Redesigning a minibinder against a FAS1-like dehydratase domain

The target is a FAS1-like dehydratase domain-containing protein from Chloroflexota.

Target sequence: MTEGSLITDKITSLIGQVSAPAVLQVEAGAITRYADAIDDPNPLYRDVEYARKSRYGEIICPPGFFGWPIKGGGLEAGAVMGKVLGAVFESGLVRILDGGVEFDFYIPVRAGDTLIVYGQFVDARERVGKSGKMLFLTMEQTYLNQNGDMVAKARNTLICS

Starting minibinder: MKRRKEEELERAKRRKKELERELKIVDMFPDEEKVRPYMKRLKKILERKLKRIEEEIKRLEEA

Modelled complex:
Amino acid sequence: MTEGSLITDKITSLIGQVSAPAVLQVEAGAITRYADAIDDPNPLYRDVEYARKSRYGEIICPPGFFGWPIKGGGLEAGAVMGKVLGAVFESGLVRILDGGVEFDFYIPVRAGDTLIVYGQFVDARERVGKSGKMLFLTMEQTYLNQNGDMVAKARNTLICS
Amino acid sequence: MKRRKEEELERAKRRKKELERELKIVDMFPDEEKVRPYMKRLKKILERKLKRIEEEIKRLEEA
């Protein structure tokens, strides 16, 4: 009746593995088009002279500019995501729910920045819900700029049952 | 005075650990052509930062 842990040796062996990195060139035009799309008139996102005079010195990205998931990036196309989902399906878990994403922002991202972004499978936890055991998988995305500084981190949870 | 220096040393040691972790992760990336120049540049930058923080730690410990 009760099976063993949903956290199999195969899943455990994948903890810590990283995705292929993605490179994103941050262009002022892309920032402004995004700001237009969300109807945000903030001059930091569109007015070059205003932004140059600000403490940021340049047009900056609004928080929502980065979105989830990372395009061409670490979680979707990487071998780690495929292996993790494969291991989950082999265990008979076929329902995957998005458990949400949390962002931490450390350094403003400016037009002209180059971001290097990668994902990592960092944790697996088992929890018991009303419908039985559930597997919680934590993926973490790290955003570095061209100077090697961490500008942001995202953490998302997948719930498998 | 001395308390501030001890705080600076602890902060520098934390930064060193962060840089070491980042370098380990960079070494784990698959070698893909379209990102290779960016990864090479990033690795050099992180190595330079690590060398600088190691020198700072030595200076703080010797003072």

All structures and binding effects described here were predicted by computer, and none was measured.

Round 1 tried F29A/L42V, which produced much weaker predicted binding than the starting design. In the binder, loop residue F29 had rested against target V18, P21 and Y118, while L42 in helix 2 met target I116 and L144. The variant could not be placed reliably on the target. Both replacements removed hydrophobic bulk, but their effects could not be separated.

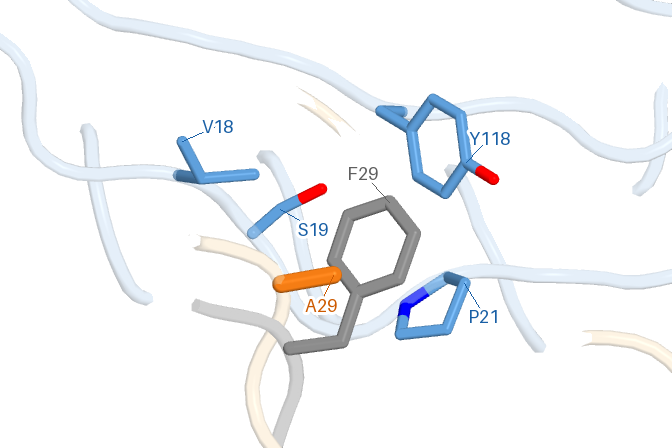
F29A beside target V18, S19, P21 and Y118, with the old side chain gray, the new one orange and target residues blue. Each close-up shows one of several predicted models, with close polar atoms joined by dashes; the discussion ignores those that don't recur across predictions.

In round 2, F29E/K49N was a predicted loss for binding. Glutamate only grazed target A20, giving up the phenylalanine's nonpolar contacts. In helix 2, K49 had formed a salt bridge with target D149 and a hydrogen bond to the backbone of target N147. The shorter, neutral asparagine kept neither, and the binder shifted. Either loss could have mattered.

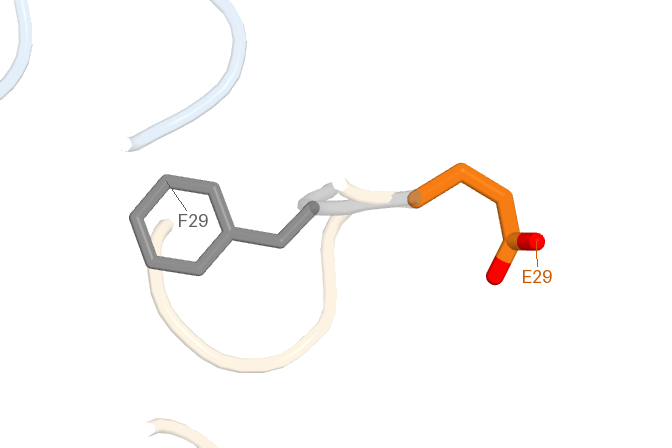
F29E, with the old binder laid onto the new pose and no target residue near enough to draw.

The round 3 variant, F29Q/P30Y, was predicted to bind less strongly than the starting design, which remained the current lead. Glutamine found no lasting contact, and the neighboring loop tyrosine met target P21 where proline had met A20. As the binder moved, its Y38 lost target V23 and Q25. The new ring apparently did not make up for these losses.

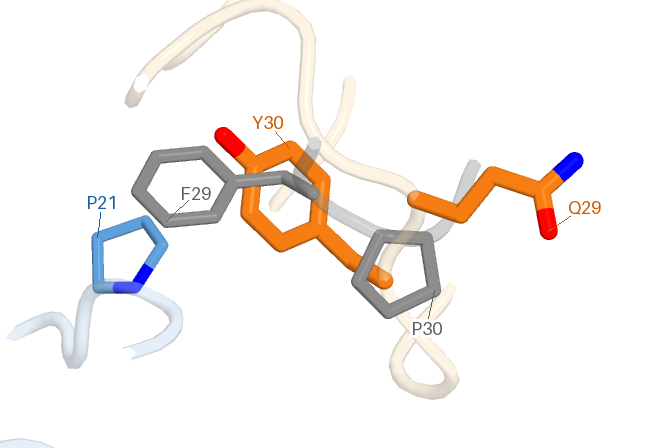
F29Q/P30Y near target P21, with the old binder laid onto the new pose.

Following V26I/F29A in round 4, predicted binding was enhanced, and this variant became the current lead. Alanine kept only target P21, and neither residue at position 26, in helix 1, touched the target consistently. The binder settled differently, with its E22, I25 and M28 gaining target L144, P21 and A20, respectively. Similar shifts had accompanied the losses in rounds 2 and 3, so movement alone did not explain the gain. The large ring was evidently dispensable here, which cast suspicion on L42V in round 1.

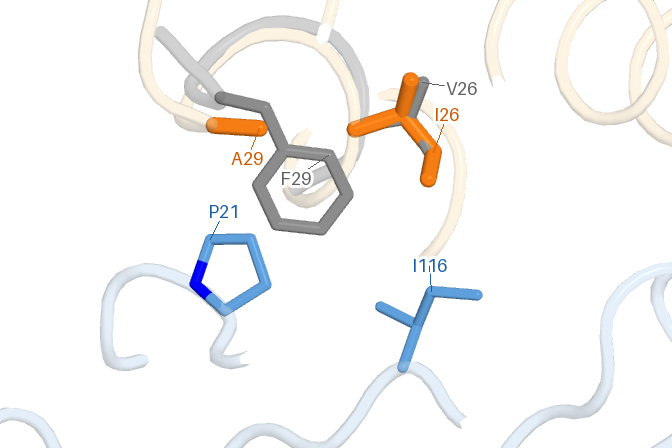
V26I/F29A near target P21 and I116, with the old binder laid onto the new pose.

What L42W produced in round 5 was far weaker predicted binding. The binder's leucine had lain against target I116, and with tryptophan no dependable bound arrangement emerged. The indole was probably too bulky. Together with round 1, this suggested a site suited to leucine's size and shape.

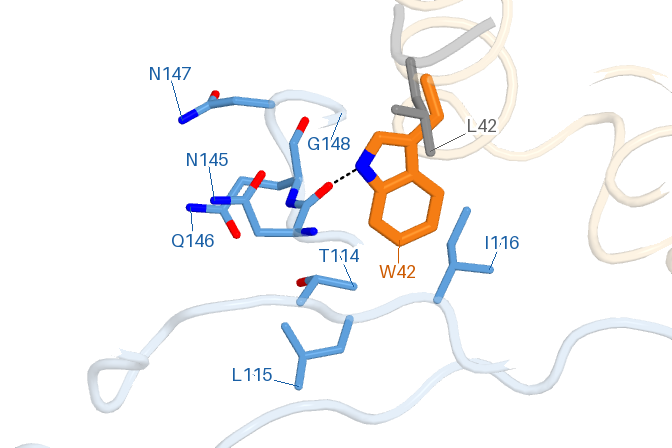
L42W beside target T114, L115, I116 and N145 through G148.

Round 6, A29Y/I45T, was a large predicted loss. Tyrosine reached target V23 as well as P21, and threonine in helix 2 kept the isoleucine's contact with target N147. Binder Y38 also gained contacts, so the contacts did not account for the result. Crowding at the loop or reduced hydrophobicity at position 45 were both possible.

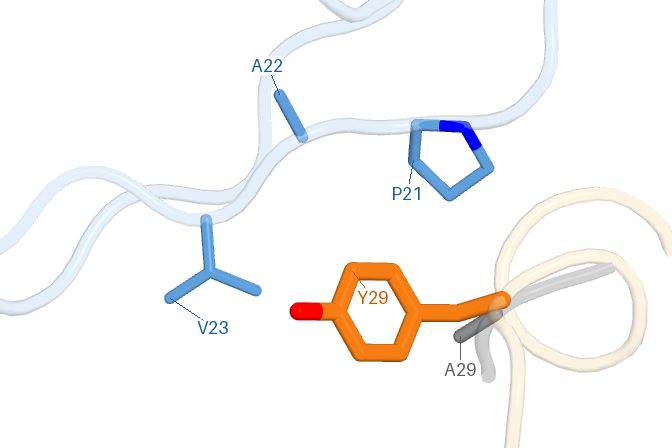
A29Y beside target P21, A22 and V23.

The M28P variant of round 7 bound far less strongly in the prediction than the current lead. Methionine in helix 1 had covered target V18 and A20, whereas proline held no contact. Losing that flexible, nonpolar side chain was a likely cause, and proline, lacking a backbone hydrogen-bond donor, may also have disturbed the helix.

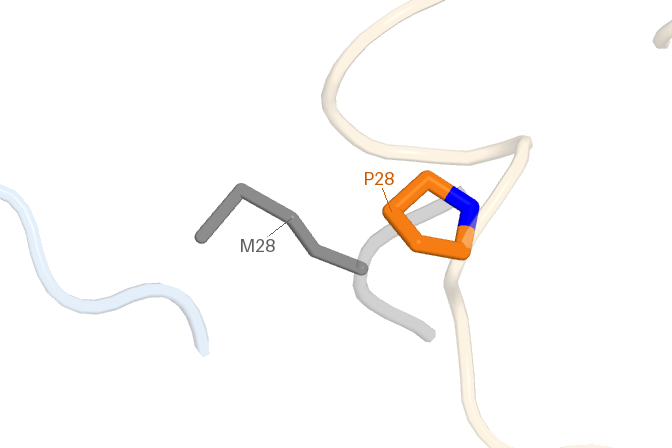
M28P, with the old binder laid onto the new pose and no target residue within drawing range.

Following E18P/E33D in round 8, predicted binding was reduced. Binder E18 in helix 1 had brushed target M150, and E33 in helix 2 had leaned on target V23. Neither new residue stayed in touch with the target. Both are poorer helix formers than glutamate, which may have added to the cost.

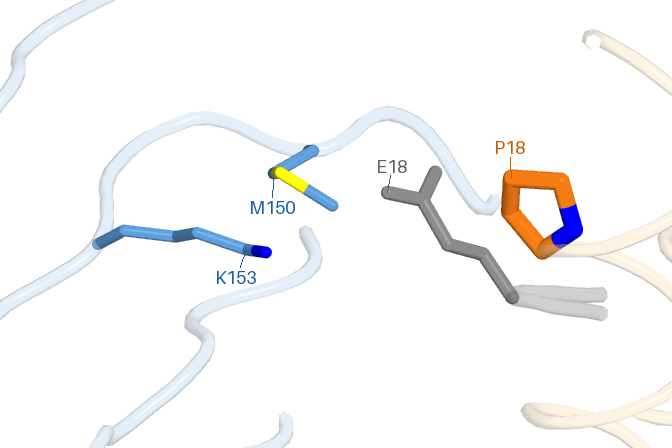
E18P near target M150 and K153.

In round 9, E18M/Y38Q produced much weaker predicted binding. Methionine made fuller contact with target M150, and glutamine in helix 2 still met target T114, as tyrosine had. These contacts offered no clear explanation, although glutamine may have been a poor substitute for a broad aromatic face.

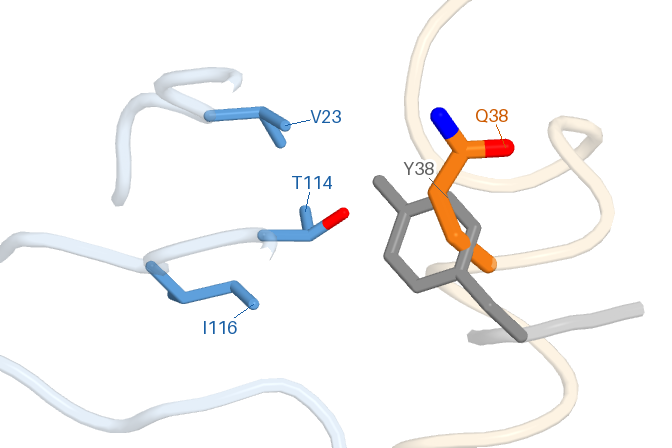
Y38Q beside target V23, T114 and I116.

M28E/E33A, in round 10, was a severe loss for predicted binding, with no trustworthy placement of the binder. The old side chains had touched target V18 and A20 from position 28, and V23 from position 33. A charge probably suited the first patch poorly, consistent with a need for methionine's nonpolar reach, but E33A could have contributed.

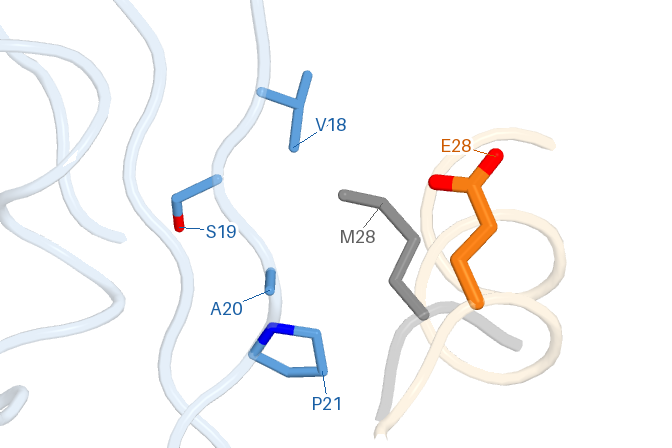
M28E beside target V18, S19, A20 and P21.

The round 11 variant, I25V, was predicted to bind more strongly than the current lead and replaced it. Valine in helix 1 kept the isoleucine's contacts with target V18, P21 and Y118, and binder K24 now reached V18 too. Removing one carbon while keeping a branched, hydrophobic side chain may have let the helix sit more snugly.

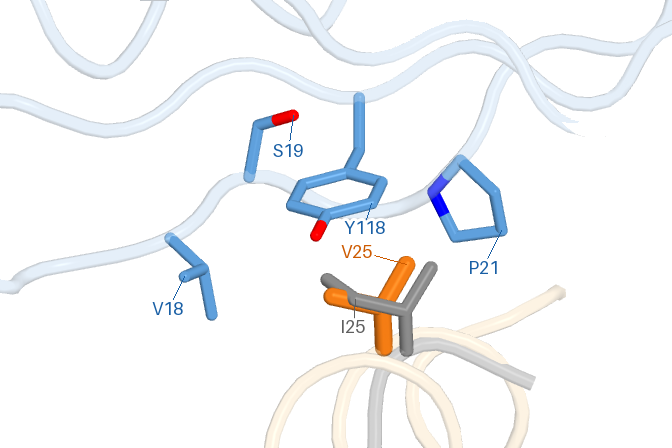
I25V beside target V18, S19, P21 and Y118.

Following E22H/M39L in round 12, predicted binding was enhanced, and both replacements were carried forward. Glutamate in helix 1 had rested on target L144. Histidine kept that contact and added packing and a hydrogen bond with target Y118, as a polar ring can. Leucine in helix 2 lightly touched target V23 and I116, where methionine had made no lasting contact. Elsewhere, binder I26 reached target I116 and binder Y38 bonded to the backbone of target T114, while binder R21 left target Q120. Neither replacement was tested alone.

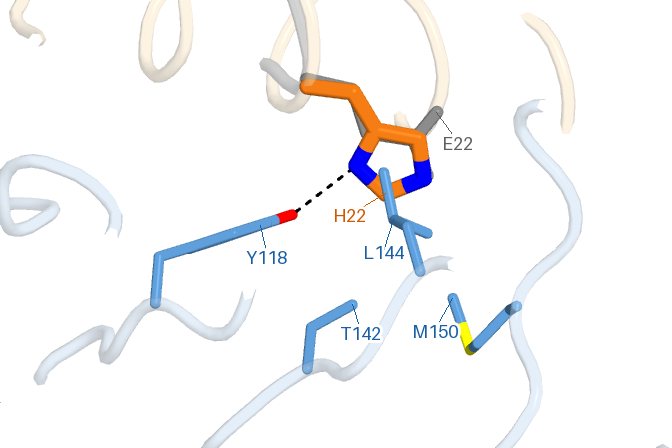
E22H beside target Y118, T142, L144 and M150.

What R21S/Y38P produced in round 13 was far weaker predicted binding. Binder R21 in helix 1 had lain along target V18 and Y118 and hydrogen-bonded to the latter, and serine kept none of this. Binder Y38 had touched target V23, T114 and Q146, but proline retained only V23, lost the hydrogen bond and may have distorted helix 2.

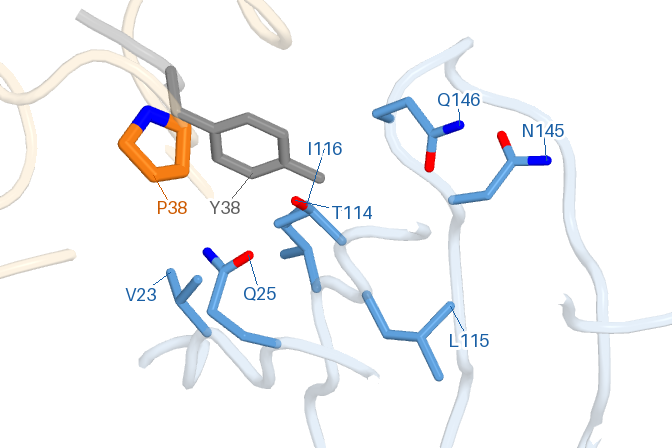
Y38P beside target V23, Q25, T114, L115, I116, N145 and Q146.

Round 14, R21H/Y38E, was a large predicted loss. Histidine kept only the packing against target Y118. Glutamate still met target V23 and T114 and hydrogen-bonded to target Q25, but gave up Q146 and the bond to the T114 backbone. With both positions altered, neither could be singled out.

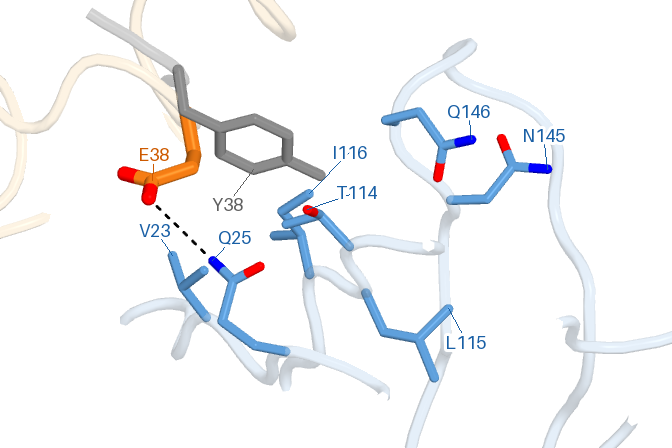
Y38E beside target V23, Q25, T114, L115, I116, N145 and Q146.

The R21H/R41K variant of round 15 was modelled as binding far less strongly than the current lead. Neither arginine nor lysine at binder position 41, in helix 2, had a consistent target contact. Histidine again lost target V18 and the hydrogen bond to Y118, making it the likelier cause.

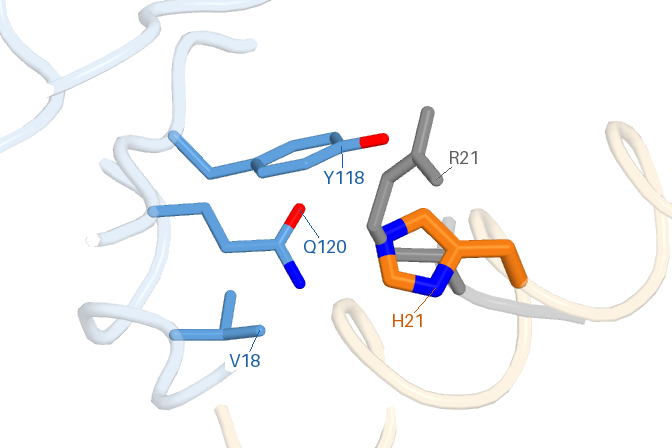
R21H, from the R21H/R41K variant, near target V18, Y118 and Q120.

Following R21H alone in round 16, predicted binding was greatly reduced, so this replacement was damaging by itself. Histidine touched target Y118, hydrogen-bonded to target Q120 and removed arginine's like-charge approach to target K153. However, it lost target V18 and the Y118 hydrogen bond, while binder H22, K24 and M28 each lost a contact. Arginine's length and hydrogen-bonding tip apparently outweighed any repulsion, a reading that also fitted R21S.

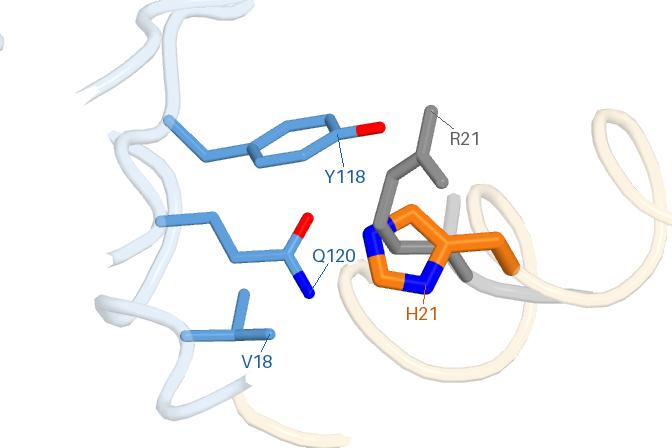
R21H on its own near target V18, Y118 and Q120.

The best design overall was the round 12 lead, carrying E22H/I25V/V26I/F29A/M39L. It had a confidently modelled interface and was predicted to bind far better than the starting design.

Final sequence: MKRRKEEELERAKRRKKELERHLKVIDMAPDEEKVRPYLKRLKKILERKLKRIEEEIKRLEEA

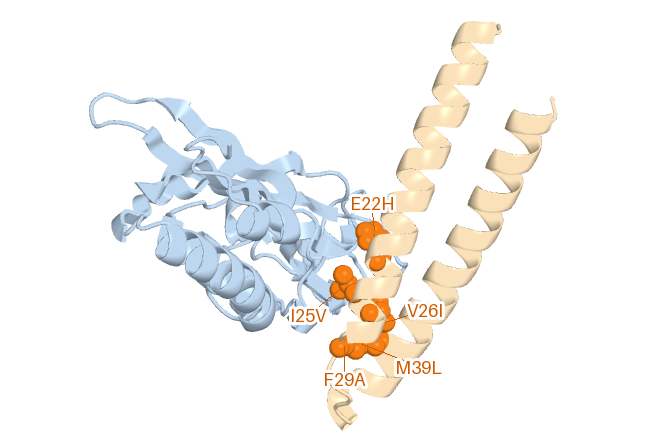
The final complex, with the target pale blue, the binder pale orange and side chains that differ from the start as orange spheres.

The predictions favored a close, largely nonpolar fit over target V18, A20, P21 and Y118, supplied by a compact valine at binder position 25 and methionine at 28. Alanine sufficed at 29 alongside I26. Target Y118 was best served by hydrogen-bonding partners, a long arginine at 21 and histidine at 22, the latter introduced together with L39. On helix 2, the favored design placed leucine 42 against target I116, tyrosine 38 across target V23, T114 and Q146, isoleucine 45 against target N147 and lysine 49 opposite target D149.

The clearest things to avoid, according to the predictions, were histidine at binder position 21, proline at 28 and tryptophan at 42. Polar or large residues at 29, helical prolines at 18 or 38, and replacements of Y38, I45 or K49 also fared poorly, although only in pairs that left the individual causes uncertain.